The starting design was a 126-residue nanobody set against a pantoate--beta-alanine ligase-like protein from flowering plants (Mesangiospermae), possibly a single domain of it. None of these binders was made or assayed; all structures and outcomes were computed.

Target sequence: MSLPINKSLSIAKFAVQTGQVSCKELINSVMQEISESGGKIDYAEIEDQESLEAVEEIKKPIVFCIAAWFGKVRLIDDIEISV

Starting design: QVQLVESGGGLVQPGGSLRLSCAASGSISSDKEYGWYRQAPGKQRELVAHIRRTGRTNYADSVKGRFTISRDNAKNTVYLQMNSLKPEDTAVYYCNERSAAGYGQNGEKRPGYDSWGQGTQVTVSS

A model of the two together, with the target as the first chain:
């Protein structure tokens, strides 16, 4: 269904697990992948799992959420990422 | 802006159940997250249950398996079903609507916010 979102979030999970710490760079790369798959980003957000606050650097477990339009269909998904 | 009003609190015996409701004055949004927090006298407010815009839920360890958060967008209401209540669950319970900062298609940043209800008292005592 939302394979581009799920795929991009899974790739982001791998990047964090192998050393990526910048939320902005991670968001930008996922947004680019989704755009290349024909999606239009509505929003992207990374939050700390415990505090529920947006974070700039990934130091503790996070949730990464993406909402995007594919044509007239809006899809949303998230992934939990442990560090 | 949304106004949140909690209800359903009261006095209940240990082992009992209560269902808290949080009514939003506007519509609750599928793009917002909702939570229940509680504060006992002399303690800091703590997260009890949270429901994300994707439907993913999280619970404090002390209530896991006993409490369930849900929402009904058609009724503009968020619920907390509280089962197997214990005296240590005694607190004022607050509903929260929140949105974290996020990024749009062109990298533009959206501000986050929190909105809080006035709270409803839950007392668990024999």
């Amino acid at each position: 269904m939302s394979l581009p979102i799920n795929k991009s979030l899974s790739i982001a999970k791998f990047a964090v697990q192998t050393g990526q710490v910048s939320c902005k760079e991670l968001i930008n790369s996922v947004m680019q992948e989704i755009s290349e798959s024909g999606g239009k980003i509505d929003y992207a957000e990374i939050e700390d799992q415990e505090s529920l606050e947006a974070v700039e650097e990934i130091k503790k477990p996070i949730v990464f959420c993406i909402a995007a339009w594919f044509g007239k269909v809006r899809l949303i998904d998230d992934i939990e990422i442990s560090v | 802006q949304v106004q949140l009003v909690e209800s359903g609190g009261g006095l209940v015996q240990p082992g009992g159940s209560l269902r808290l409701s949080c009514a939003a004055s506007g519509s609750i949004s599928s793009d917002k997250e909702y939570g229940w927090y509680r504060q006992a006298p002399g303690k800091q407010r703590e997260l009890v249950a949270h429901i994300r815009r994707t439907g993913r839920t999280n619970y404090a360890d002390s209530v896991k398996g006993r409490f369930t958060i849900s929402r009904d967008n058609a009724k503009n209401t968020v619920y907390l079903q509280m089962n197997s209540l214990k005296p240590e669950d005694t607190a004022v319970y607050y509903c929260n609507e929140r949105s974290a900062a996020g990024y749009g298609q062109n990298g533009e940043k959206r501000p986050g916010y929190d909105s809080w209800g006035q709270g409803t008292q839950v007392t668990v005592s024999s």

Numbering runs sequentially along each chain, without an antibody scheme. The binder sat mainly on the target's acid-rich strands. Its R52 and R98 formed salt bridges with target E47, its R56 with D78 and E80, and its R110 with D42. In CDR3, Y103 rested on target I27, and Q105 hydrogen-bonded to target S35. This design was the first baseline, the standing best against which a candidate was judged.

The first candidate, A101P, matched the baseline in predicted binding. This CDR3 alanine only grazed target E45, and proline grazed E45 and A54. With so little contact there was probably little to gain or lose, and alanine stayed.

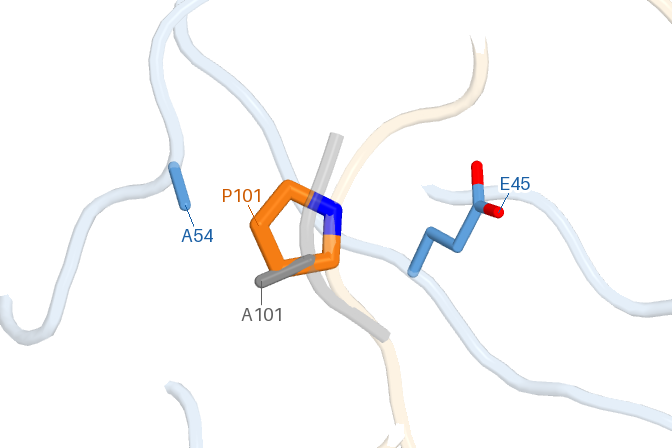
A101P beside target E45 and A54, with the old side chain in gray, the new one in orange and target residues in blue. The close-ups each come from a single predicted structure, whose polar contacts are dashed; a bond that most other predictions lack is treated as absent in the text.

For R56F in CDR2, the predicted call was worse. Arginine had paired with target D78 and E80, whereas phenylalanine found no lasting contact. Binder R52 picked up a salt bridge to target D78, apparently too little to make up for removing a positive charge beside two carboxylates.

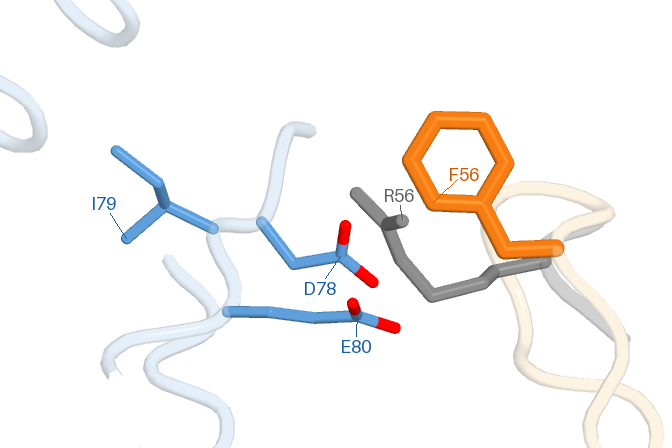
R56F with target D78, I79 and E80.

For modelled binding, R52I was highly detrimental. The CDR2 arginine had bridged to target E47 while lying against V63, and with isoleucine the binder could not be placed reliably. A short hydrocarbon side chain presumably lacked both the reach and the charge for this site.

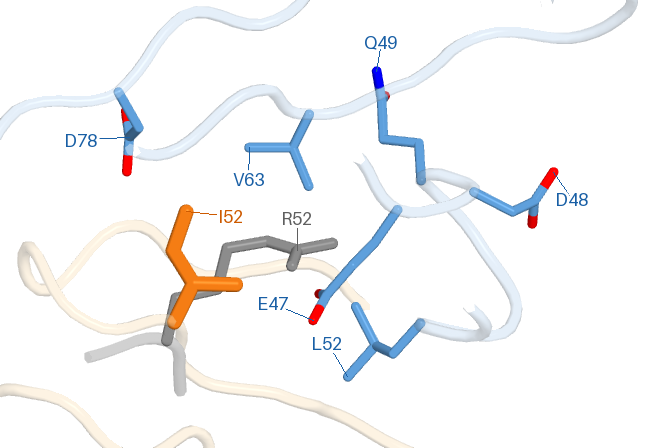
R52I among target E47, L52, V63 and D78.

Incorporating Y103R was expected to leave affinity about unchanged. Tyrosine had packed against target I27 and shared a backbone hydrogen bond with A44. Arginine lay elsewhere, bridging to target E47 and bonding to the backbone of L52, while binder A100 lost its packing on E47. The new contacts may have offset the lost ones; tyrosine was retained.

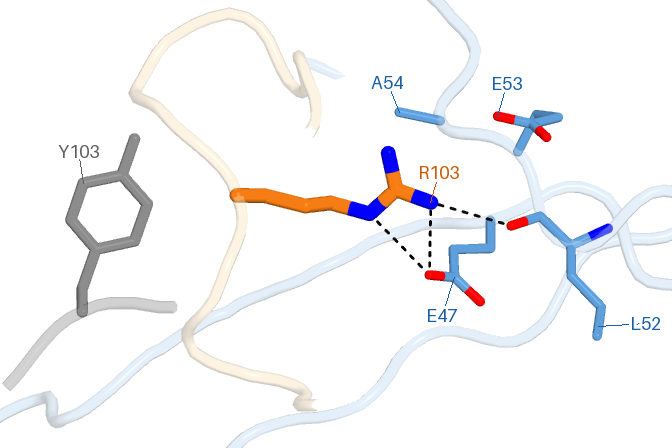
Y103R with target E47, L52, E53 and A54, the old binder laid onto the new pose.

The computed interface with R110K was about as good as the baseline's. At this CDR3 position, lysine reproduced both the salt bridge to target D42 and the hydrogen bond to its backbone. Either cation appeared to serve, and arginine remained.

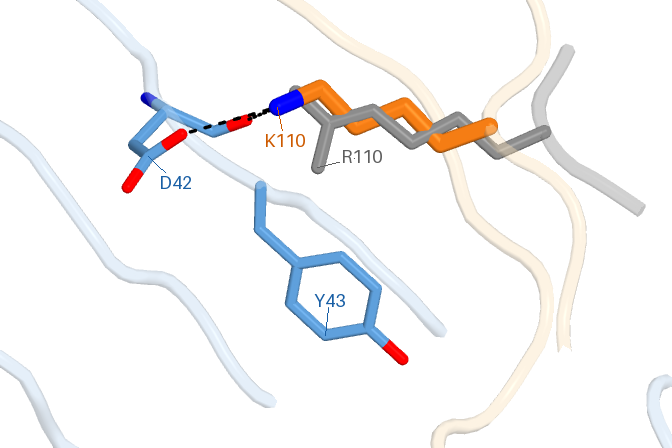
R110K next to target D42 and Y43.

The T54L replacement in CDR2 seemed to do little in the model. Leucine covered target I76, D77 and D78 as threonine had, but could not hydrogen-bond to D78, and binder R53 lost its packing on target Y43. Extra nonpolar surface may have balanced those losses. The baseline stood.

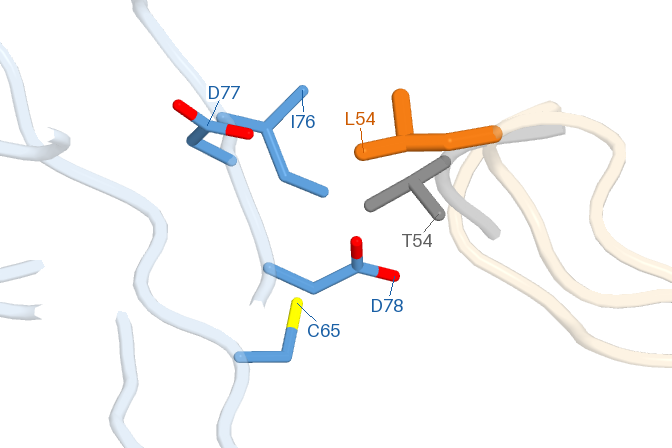
T54L against target C65, I76, D77 and D78.

A candidate combining D31L in CDR1 with R53Y in CDR2 was predicted to underperform the baseline. D31 had sat near the like charge of target D42, but also bonded to Y43 and paired with R74. Binder R53 had lain across target Y43, C65 and I76. The candidate had no dependable pose, and the cost could not be assigned to either replacement.

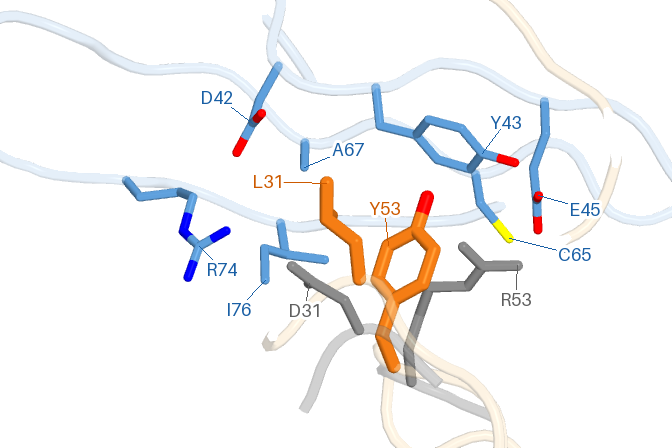
D31L and R53Y with target D42, Y43, C65, R74 and I76.

On R98E in CDR3, the computed verdict was far worse. Arginine had bridged to target E47 and held target L52 through packing and a backbone hydrogen bond. Glutamate left the binder without a convincing placement, plausibly because it would face E47 with the same charge, where binder E33 already sat close.

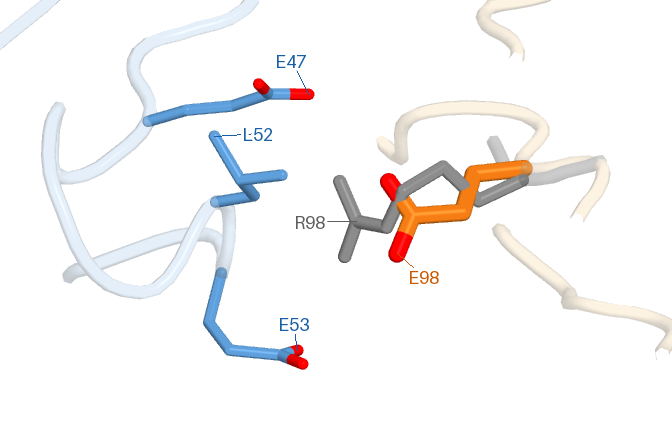
R98E near target E47, L52 and E53, the variant laid onto the earlier design's pose.

N58Y in CDR2 was beneficial for predicted binding. Asparagine had only brushed target E80, while tyrosine packed against E50 in a target loop. The added aromatic contact apparently outweighed losing the hydrogen bond from binder D31 to target Y43 and the packing of binder A100 on target E47. This candidate became the baseline.

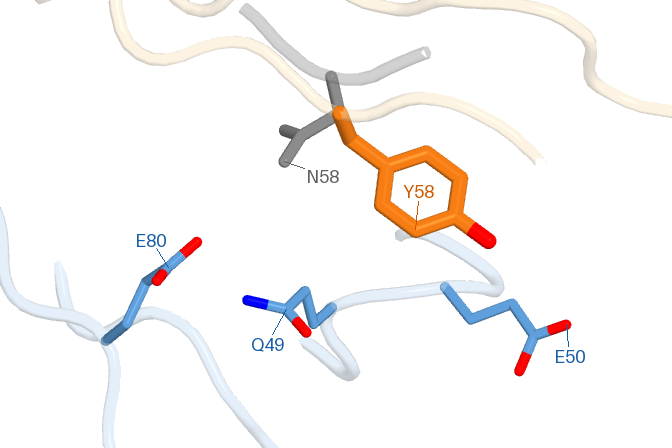
N58Y with target Q49, E50 and E80.

Introducing R98K was expected to reduce affinity. Lysine kept the salt bridge to target E47 and both interactions with target L52, and binder R53 even gained a bridge to target E45. The contacts did not explain the decline, and the candidate was set aside.

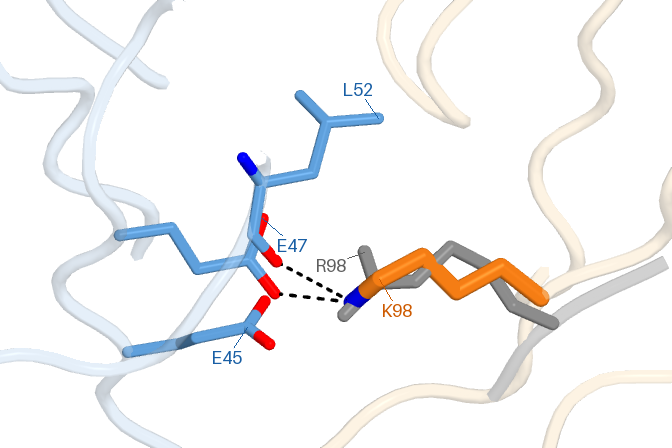
R98K beside target E45, E47 and L52.

With T54H, the modelled interface was far poorer than the baseline's. Threonine had fitted against target I76, D77 and D78, hydrogen-bonding to the last; histidine yielded no trustworthy pose. Since leucine had been tolerated earlier without that bond, the rigid, polar ring was a likelier cause than the missing hydroxyl.

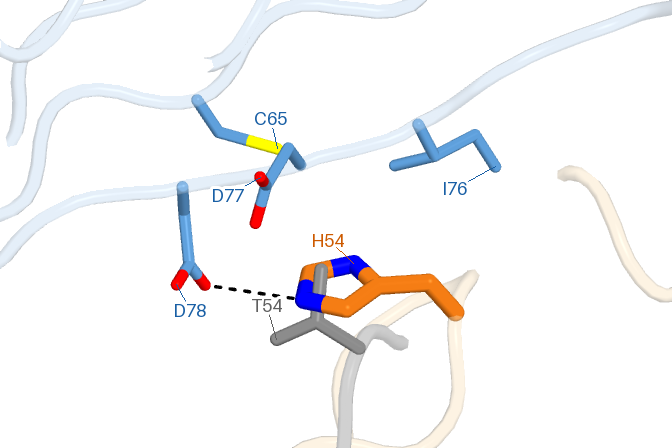
T54H with target C65, I76, D77 and D78.

The A100H change in CDR3 appeared to hurt predicted binding. Alanine had scarcely reached target E47, whereas histidine pressed against E45 and E47. Binder R53 gained a bridge to target E45, but binder R98 lost its bridge to E47 and binder R56 its packing on D78. The larger side chain may have made its contacts at its neighbours' expense.

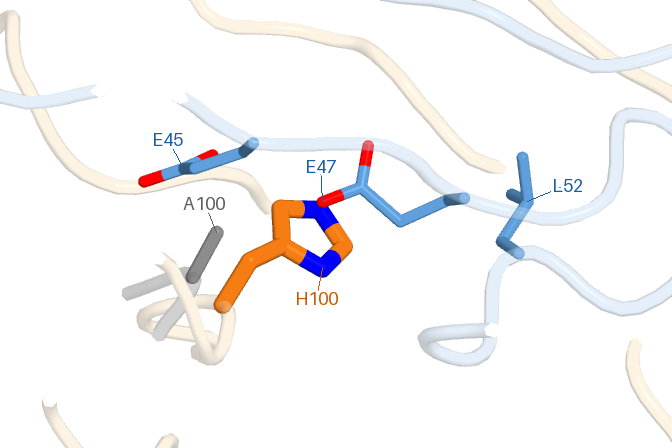
A100H near target E45, E47 and L52.

R56S fell far short of the baseline in the prediction. Arginine's packing and salt bridges with target D78 and E80 gave way to a hydrogen bond to D78. New links from binder D31 to target Y43 and from binder R53 to target E45 did not compensate. As with phenylalanine, the result suggested that this acidic pair needed a long, positive partner.

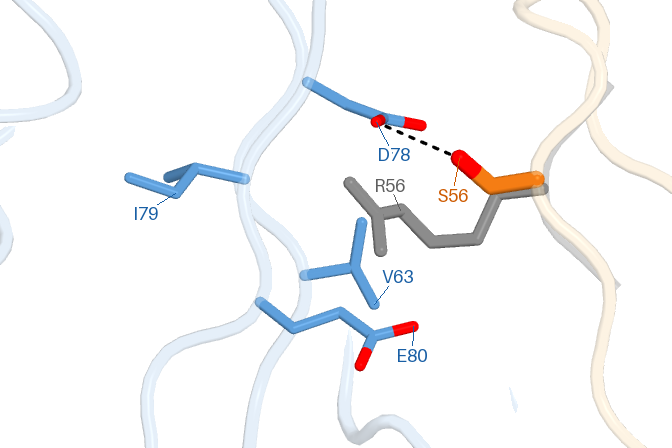
R56S with target V63, D78, I79 and E80.

For K109R in CDR3, the predicted call was better. Both residues formed a salt bridge with target E45, though arginine's broader charged group may have suited the geometry more. Elsewhere, binder Y58 gained packing on target Q49 and the backbone of binder A101 bonded to target Y43, while binder R56 stopped packing on E80. K109R joined N58Y in the baseline.

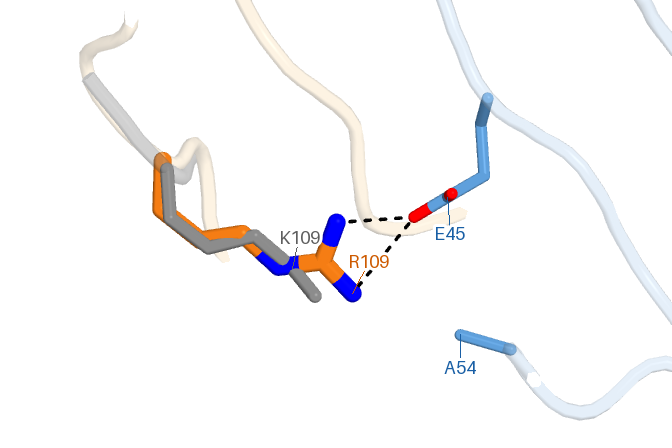
K109R beside target E45 and A54.

Together, R98K and G104P in CDR3 were beneficial for modelled binding. Lysine kept only the packing on target L52, giving up the backbone hydrogen bond and the bridge to E47. Proline, like glycine, merely skimmed target M31, I41 and D42. Binder D31 and A100 gained contacts with target Y43, and binder R56 packed on E80 again. Binder T54, A101 and Q105 lost contacts with target I76, Y43 and K40, respectively.

Proline may have stiffened the loop in a useful shape, but it was never tried alone, and R98K had been unfavorable alone on a different baseline. The gain therefore belonged to the pair, and both were carried forward.

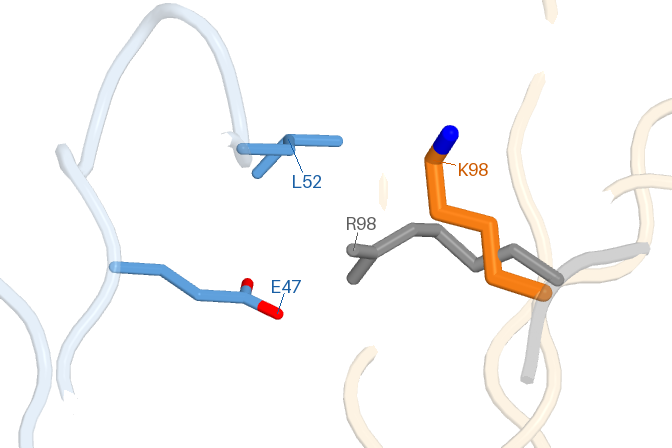
The R98K replacement with target E47 and L52.

Incorporating Y103R on this baseline was expected to reduce affinity sharply. Tyrosine had still rested on target I27 with its backbone bonded to A44, and this time arginine gave no reliable pose. The loop, now carrying proline among other changes, may have been unable to rearrange as before, though the contacts could not establish that.

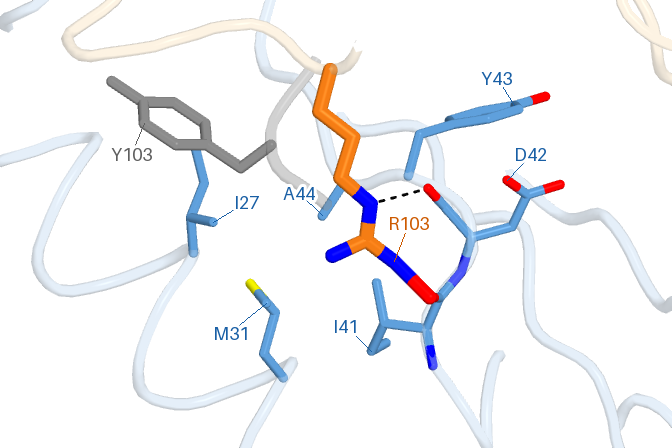
Y103R among target I27, M31, I41 and A44.

The best design overall carried N58Y, R98K, G104P and K109R. It was predicted to bind far better than the start, with a confidently modelled interface.

Final design: QVQLVESGGGLVQPGGSLRLSCAASGSISSDKEYGWYRQAPGKQRELVAHIRRTGRTYYADSVKGRFTISRDNAKNTVYLQMNSLKPEDTAVYYCNEKSAAGYPQNGERRPGYDSWGQGTQVTVSS

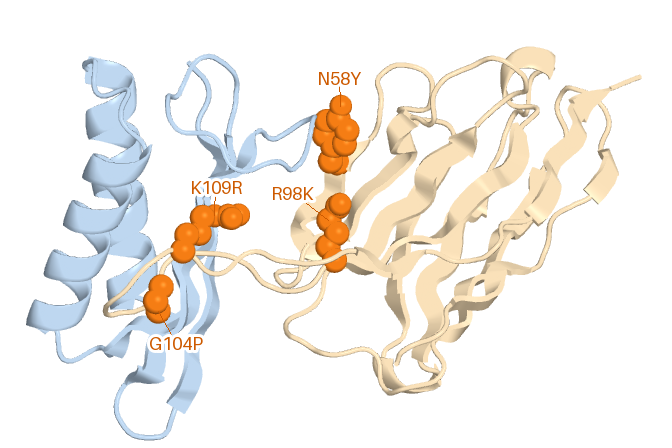
The whole final complex, with the target in pale blue, the binder in pale orange and the side chains that differ from the start as orange spheres.

The predictions favored a binder that met this target's acidic strands with long, positive side chains. The clearest cases were binder R52 at target E47 and binder R56 at D78 and E80. Arginine was preferred to lysine at binder position 109, facing target E45, while either served at 110, facing D42. Position 98 favored a cation lying against target L52, with lysine coming out ahead only alongside P104 on a baseline carrying R109. Around these charges, the models favored tyrosine at binder 58 against target Q49 and E50, and at binder 103 against I27.

The predictions argued against uncharged replacements at binder 52 or 56, an acid at 98, histidine at 54 or 100, and the D31L and R53Y pair. They also favored judging CDR3 as a whole, since a replacement tolerated in one version of the loop could be very costly in another.